A nanobody against a DUF1330 domain-containing protein

The surface this nanobody covers runs from a helix, through a loop, onto a strand, and takes in part of a second helix nearby. It belongs to a DUF1330 domain-containing protein from Pseudomonadota. All structures and outcomes here are predicted by a model, and none comes from an experiment.

The target sequence is: MTQPAASSHAVIVMYDAPAELDAWMHGDHYREVLATPGVTGVRRYEVLDGPQACRKYLAVIETDDLDATLAWRDSEAGARSQQDANQRGVANRLGLTCRRIY

The starting nanobody is: QVQLAESGGGLVQAGGSLRLSCAASGRTGIPVRMGWFRQAPGKERDFVAGISLVDGYRYYADSVKGRFTITRDNYKNTLYLQMDSLKPEDTAVYYCKGVLLVPSEYRVEDVWGQGTLVTVSS

Predicted starting complex, target first:
């Protein structure tokens, strides 16, 4: 059995959310994230320190097919997912798309 | 452990149609995403089509758009690939893939079927 290769890309999302959302976030929401085309994993971090106006949370969404992942995000399905998260209290998103270089 | 079983492959003339099936069974894990891949002789395994089992989003390789349709029977837990307007370059072993949650690690793992051969003759 071999270790999986690290994914080629990541989508990083910083955001705010109330702590009451943790169960939904780690349950239904991350199941949805892991069902997204290309996605191989997700890690969520609480931000402990950072410069001005730092968001409270950071998620690293790993993907081996960035174009397919972004196509989903930009689709009607992705828009509905984002709207649902917003209505629950996810706010102040800052997103980055990244290529792995090591 | 989830097991995938493909069926429906065979020999068909160019311009014809086939429908592949992939039945998922097993005691653990429901896939969050499923898809089809194919491998022609001497080539790498290529993506064909996929579907999210959470929101139903479907996506296709450019080479098959408009000719192939992926669908899921929610009742039977079976994935289908309808292949229309087949061309000789579609000749390959077609593999079903399931993408399963690994809950303790917030990652996914792939499960593959054994493959079913599709041959498209001139």
């Amino acid at each position: 059995m071999t270790q999986p290769a690290a994914s080629s890309h990541a989508v990083i999302v910083m955001y705010d959310a109330p702590a009451e959302l943790d169960a939904w976030m780690h349950g239904d929401h991350y199941r949805e994230v892991l069902a997204t085309p290309g996605v191989t994993g997700v890690r969520r971090y609480e931000v402990l320190d950072g410069p001005q106006a730092c968001r409270k949370y950071l998620a690293v969404i790993e993907t081996d097919d960035l174009d397919a992942t972004l196509a989903w995000r930009d689709s009607e399905a992705g828009a509905r997912s984002q709207q649902d998260a917003n209505q629950r209290g996810v706010a102040n998103r800052l997103g980055l798309t990244c290529r792995r270089i090591y | 452990q989830v097991q995938l079983a493909e069926s429906g492959g065979g020999l068909v003339q160019a311009g014809g149609s086939l429908r592949l099936s992939c039945a998922a069974s097993g005691r653990t894990g429901i896939p969050v995403r499923m898809g089809w891949f194919r491998q022609a002789p001497g080539k790498e395994r290529d993506f064909v089509a996929g579907i999210s089992l959470v929101d139903g989003y479907r996506y296709y390789a450019d080479s098959v758009k408009g000719r192939f349709t992926i669908t899921r029977d929610n009742y039977k837990n079976t994935l289908y690939l309808q292949m229309d307007s087949l061309k000789p370059e579609d000749t390959a072993v077609y593999y079903c893939k399931g993408v399963l949650l690994v809950p303790s690690e917030y990652r996914v793992e792939d499960v593959w079927g054994q493959g079913t051969l599709v041959t498209v003759s001139s």

Residues are numbered sequentially along each chain, without an antibody numbering scheme. Each round makes substitutions in the baseline, the best design so far, and is judged against it.

What happens with R33E in CDR1 and V108I in CDR3? The calculation strongly disfavors the pair and yields no reliable complex. In the baseline, Arg33 hydrogen-bonds to the target's backbone at Leu34, Thr36 and Val39, while Val108 rests on target Leu34 and Thr40 and pairs backbones with Thr40. Glutamate cannot donate hydrogen bonds as arginine does, a plausible cause, though the larger isoleucine may contribute.

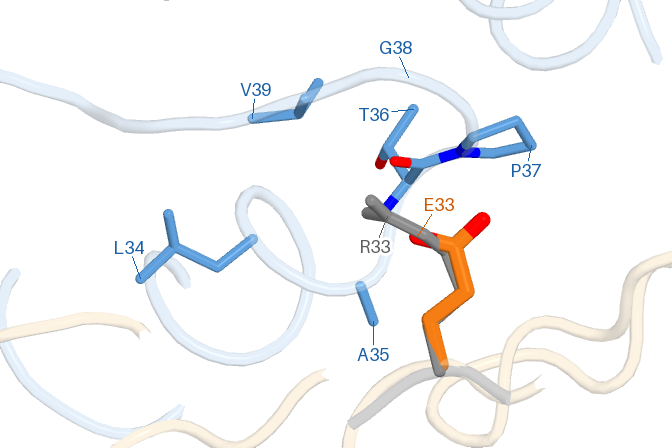
R33E, laid onto the earlier pose beside target Leu34 to Val39, with the old side chain gray, the new one orange and the target blue. The close-ups each come from a single predicted structure, whose polar contacts are dashed; the description keeps to bonds found in a majority of the models.

How do Y57L and Y59F fare in CDR2? They are heavily disfavored, and the model cannot place the binder with confidence. Both tyrosines lie against the target's Pro37, and Tyr57 also reaches Trp72 and Ser75. Aromatic rings stack well on proline, so losing the ring at 57 may matter, but Tyr59 loses its hydroxyl at the same time.

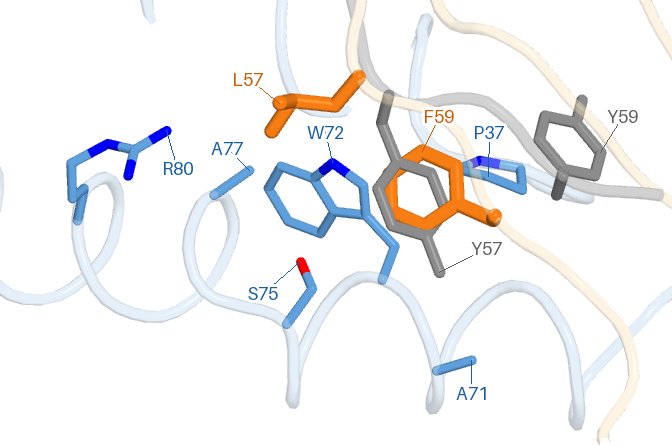
Y57L and Y59F with target Pro37, Trp72 and Ser75.

What does D55Y do in CDR2? It is disfavored by a wide margin. Asp55 hydrogen-bonds to target Trp72 while sitting near the like-charged Glu32. Tyrosine removes that charge and packs against both, but the hydrogen bond goes, the pose shifts, and the binder's Ser52 leaves target Ala35. A small hydrogen-bond acceptor seems to suit this spot better than a bulky ring.

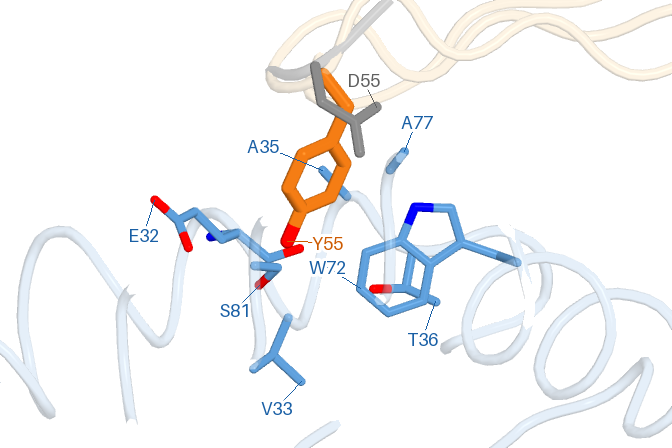
D55Y with target Glu32 and Trp72.

How is Y106H in CDR3 judged? The calculation strongly disfavors it, and no dependable pose emerges. Tyr106 leans on the target's Val42 and forms a backbone hydrogen bond with it. Histidine could make the same backbone bond, so the contacts leave this result unexplained.

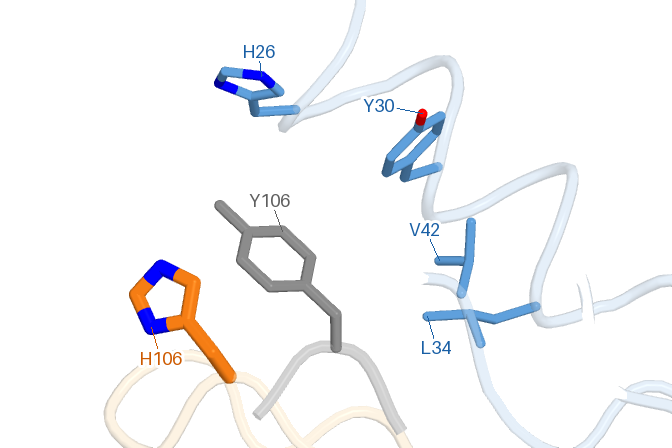
Y106H, laid onto the earlier pose, with target Tyr30, Leu34 and Val42.

What comes of P31T in CDR1 with Y59R in CDR2? This variant is sharply disfavored. Threonine, like the proline before it, only grazes the target's Arg31. Arg59 gives up the tyrosine's contact with target Pro37 for a salt bridge to Asp65 and contact with Ala68, and the binder's Ser52 loses target Ala35. The new salt bridge appears not to repay those losses, although neither substitution is tested alone.

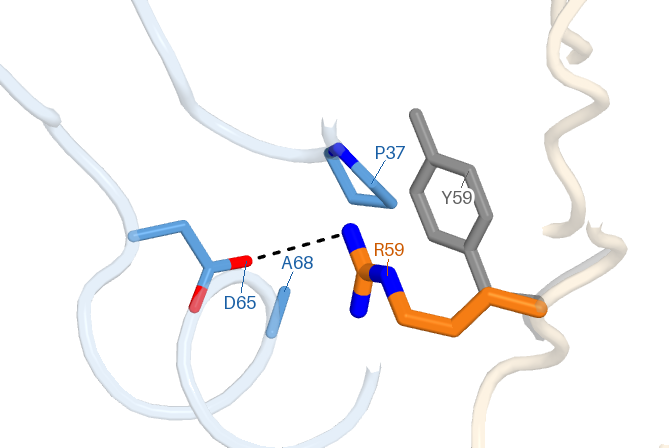
Y59R with target Pro37, Asp65 and Ala68.

Where does R107K in CDR3 leave the design? It is strongly disfavored, with no trustworthy placement. Arg107 lies over the target's Gly41. Lysine keeps the positive charge, so charge alone is not enough, and arginine's reach or flat guanidinium group may be what counts.

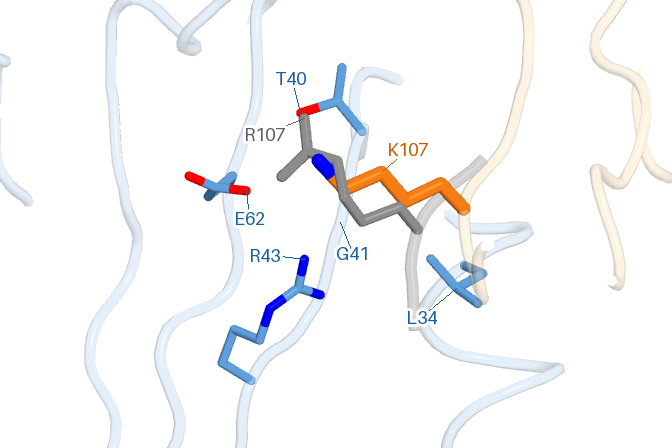
R107K with target Gly41, Arg43 and Glu62.

What follows from V32W in CDR1 with V108I in CDR3? The calculation heavily disfavors them, and the binder adopts a different pose. Val32 had touched target Arg31 and Ala35; Trp32 instead meets Leu94 and Gly95, hydrogen-bonding to the latter's backbone. Ile108 leaves target Leu34 and Thr40 for Arg93. One or both larger side chains may not fit the original site.

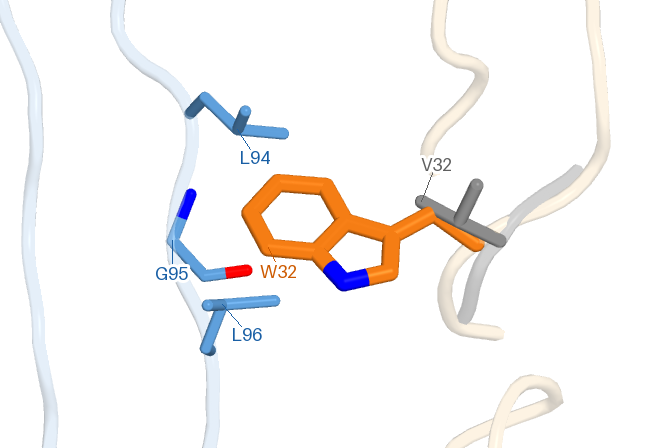
V32W, with the old binder laid onto the new pose, beside target Leu94, Gly95 and Leu96.

How do V99T and Y106N fare in CDR3? They are favored by the calculation and become the baseline. Position 99 has no lasting target contact before or after. Asn106 gives up the ring's packing on target Val42 but keeps the backbone bond, so a ring is dispensable in this design. Elsewhere, the binder's Glu105 gains a salt bridge to target Arg31, its Val32 trades Arg31 for Leu34, and its Arg107 nears the target's like-charged Arg43. Neither substitution can be credited alone.

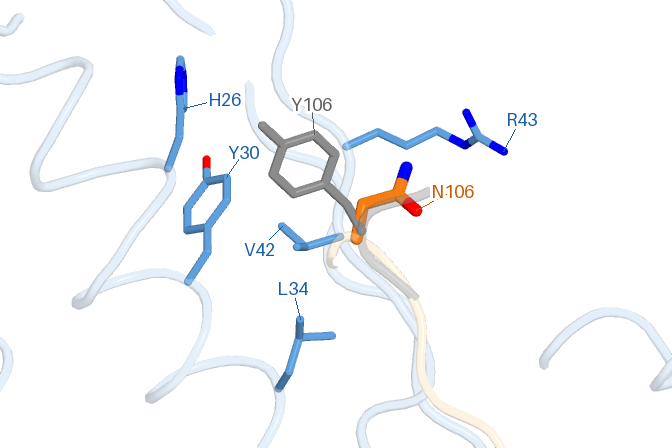
Y106N with target Leu34, Val42 and Arg43.

What about Y57L in CDR2 with L101F in CDR3? The pair is strongly disfavored, and its pose is uncertain. In this baseline Tyr57 covers target Pro37, Trp72, Ser75 and Ala77, while Leu101 rests on target Arg31 and Leu34. A second poor result with Y57L suggests that leucine cannot cover the same surface, though phenylalanine could also crowd the helix.

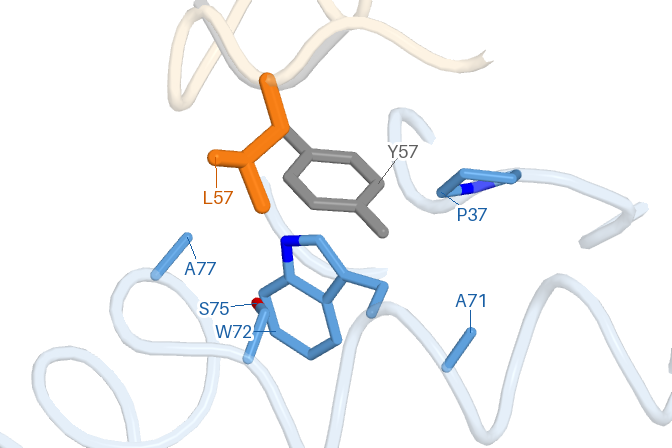
Y57L, laid onto the earlier pose, with target Pro37, Trp72, Ser75 and Ala77.

How are I30Y in CDR1 and R107G in CDR3 received? The calculation disfavors them severely and settles on no convincing complex. Ile30 only brushes the target's Arg31. Arg107, though near target Arg43, covers Gly41 and in this baseline forms a salt bridge with Glu62. Glycine has no side chain for either job, making it the likelier cause.

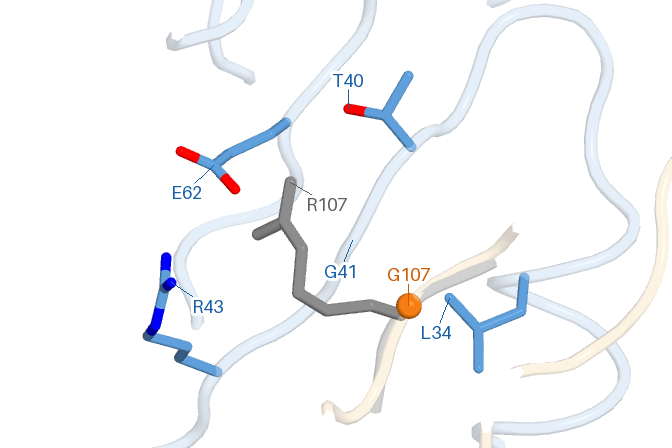
R107G with target Gly41, Arg43 and Glu62.

What results from R33T in CDR1 and D55V in CDR2? They are heavily disfavored, with no reliable pose. Threonine is probably too short to reproduce Arg33's bonds to the target backbone, and valine cannot accept the hydrogen bond that Asp55 takes from target Trp72. Either loss could be responsible.

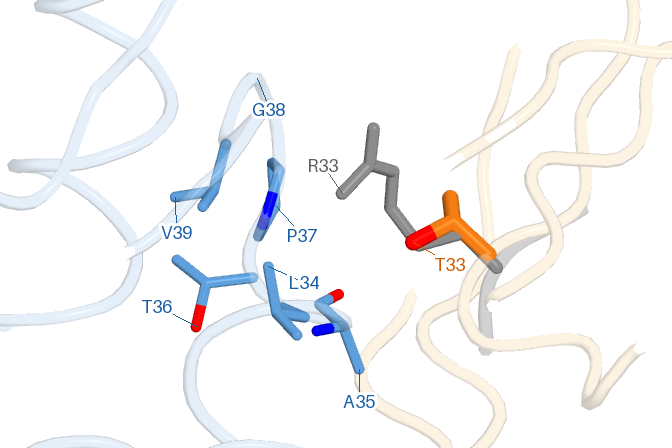
R33T, laid onto the earlier pose, with target Leu34, Thr36 and Val39.

What do R33I in CDR1 and R107S in CDR3 bring? This combination is strongly disfavored, and the binder is not placed with any certainty. Isoleucine's side chain offers no donors to the target's loop, and serine is unlikely to reach target Glu62. With both arginines gone, their shares cannot be separated.

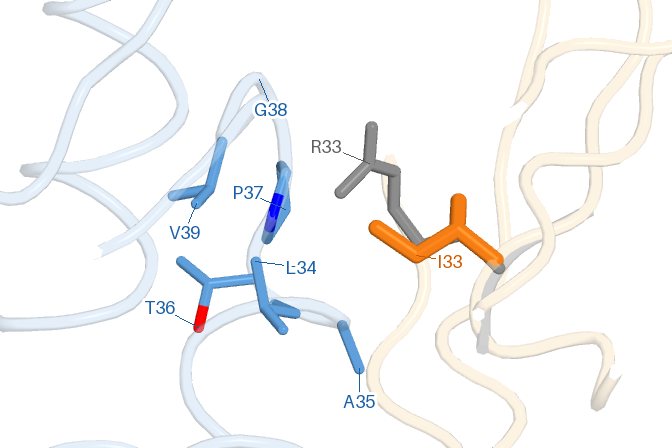
R33I, laid onto the earlier pose, with target Leu34, Thr36 and Val39.

How does R33V in CDR1 do alongside D55H in CDR2? The calculation disfavors the pair by a large margin and finds no dependable pose. Valine cannot replace Arg33's hydrogen bonds. Histidine removes the negative charge near target Glu32, but its ring may not meet Trp72 as aspartate does.

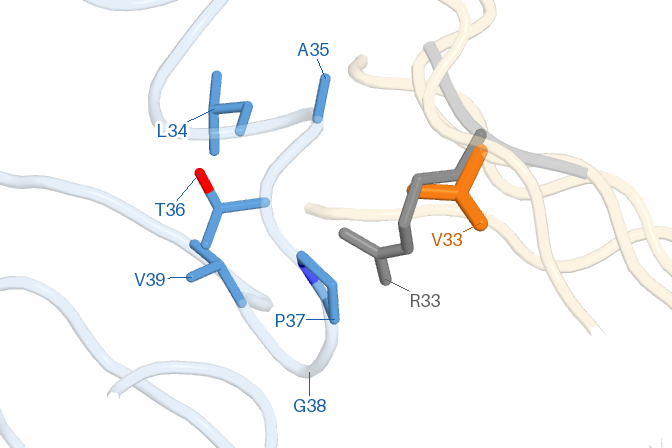
R33V, laid onto the earlier pose, with target Leu34, Thr36 and Val39.

What is the effect of P31I in CDR1? It is favored, and is carried into the baseline. Pro31 has no persistent target contact, and isoleucine only skims the target's Arg31. The binder's Gly29, however, gains a backbone hydrogen bond to that arginine, and its Val32 returns from Leu34 to Arg31, while its Glu105 loses the salt bridge. Removing proline's backbone constraint may let CDR1 settle against the helix.

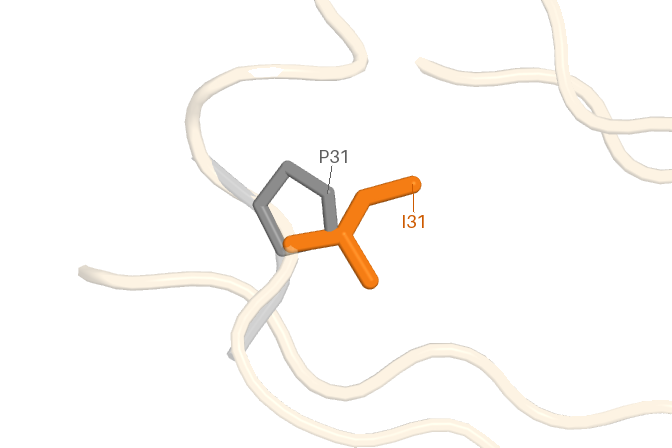
P31I, with no target residue close enough to be drawn.

What does R33I in CDR1 do on its own? The calculation strongly disfavors it, leaving no credible pose. This isolates Arg33, which still bonds to the target backbone at Leu34, Thr36 and Val39. The end of a helix exposes carbonyl oxygens that suit a long, positive hydrogen-bond donor, and every replacement tried here lacks that combination.

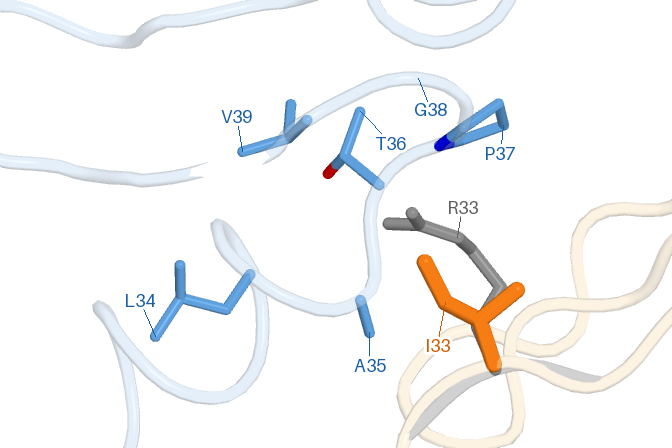
R33I alone, laid onto the earlier pose, with target Leu34 to Val39.

How do S52N in CDR2 and N106D in CDR3 turn out? The calculation favors them, and both join the baseline. Asn52 keeps serine's contact with target Ala35 and adds a hydrogen bond to its backbone, while Asp106 retains the backbone bond with target Val42. The binder's Arg33 picks up target Pro37, and its Asp55 is no longer close to target Glu32. The added bond and eased repulsion could explain the gain, but the substitutions are not tested separately.

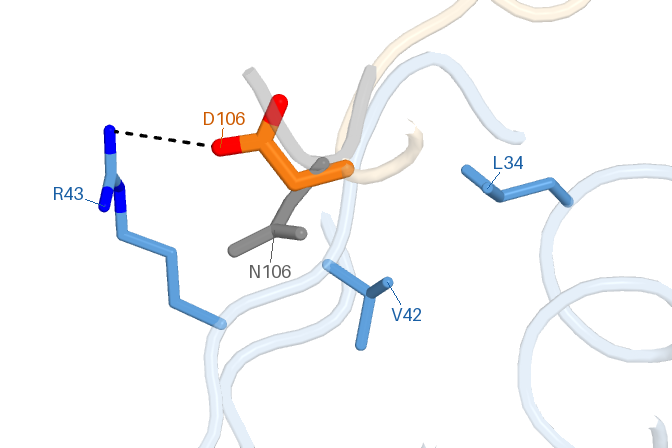
N106D with target Leu34, Val42 and Arg43.

What changes with L101P and E105D in CDR3? The calculation is about indifferent, so the baseline stands. Pro101 keeps leucine's contact with target Leu34 but loses Arg31. Glu105 scarcely touches target Leu34, and aspartate makes no regular contact. The binder's Arg33 also lets go of target Pro37. These contacts seem to carry little weight.

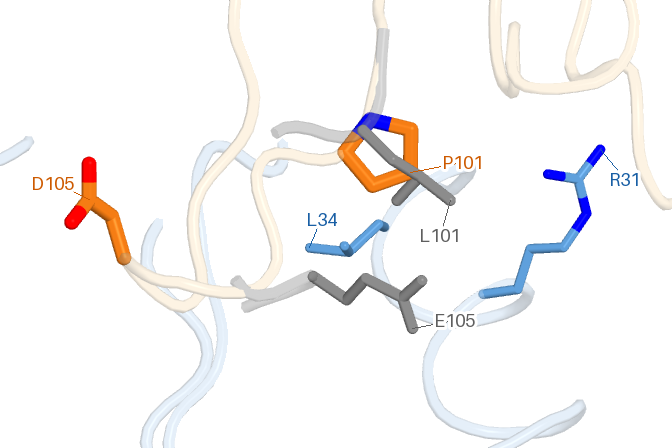
L101P and E105D with target Arg31 and Leu34.

What happens with N52Y in CDR2 and P103L in CDR3? They are strongly disfavored, and the model offers no secure pose. Asn52 bonds to the backbone of target Ala35, where tyrosine may be too large. Pro103 has no sustained target contact, but replacing it could reshape CDR3.

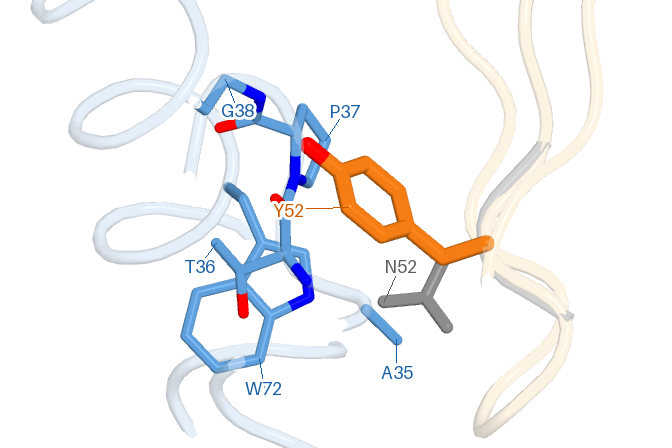
N52Y, laid onto the earlier pose, with target Ala35, Thr36 and Pro37.

The best design overall carries P31I, S52N, V99T and Y106D, the last reached through asparagine. The calculation strongly favors it over the start and predicts its interface with confidence.

Its sequence is: QVQLAESGGGLVQAGGSLRLSCAASGRTGIIVRMGWFRQAPGKERDFVAGINLVDGYRYYADSVKGRFTITRDNYKNTLYLQMDSLKPEDTAVYYCKGTLLVPSEDRVEDVWGQGTLVTVSS

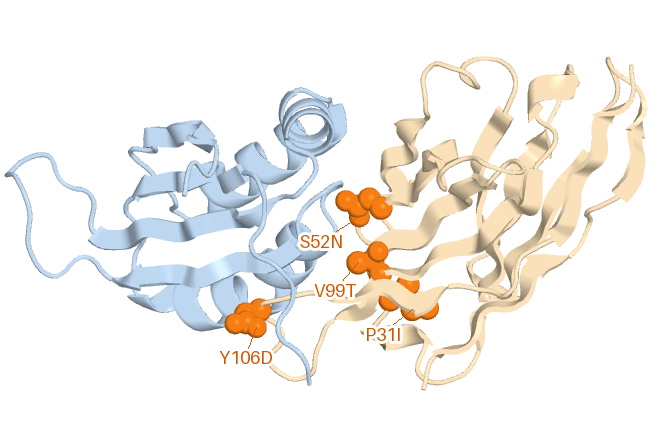
The whole final complex, with the target pale blue, the binder pale orange and side chains that differ from the start as orange spheres.

Against this target, the predictions favor a binder that hydrogen-bonds to exposed backbone. Arg33 and Asn52 do so at the helix end and loop, while positions 106 and 108 pair with the target's strand at Val42 and Thr40. They also favor arginine at 107, toward target Gly41 and Glu62, and a small acceptor, Asp55, toward target Trp72. With less direct evidence, they favor tyrosines at 57 and 59 around target Pro37, valines at 32 and 108, and asparagine or aspartate at 106. Isoleucine is preferred to proline at 31, and positions 101 and 105 allow some latitude.

The predictions argue against replacing Arg33 or Arg107, even with lysine at 107, and against histidine at 106 or tyrosine at 55. Large rings at 32, 52 and 101 also look risky, though each is seen only alongside another substitution.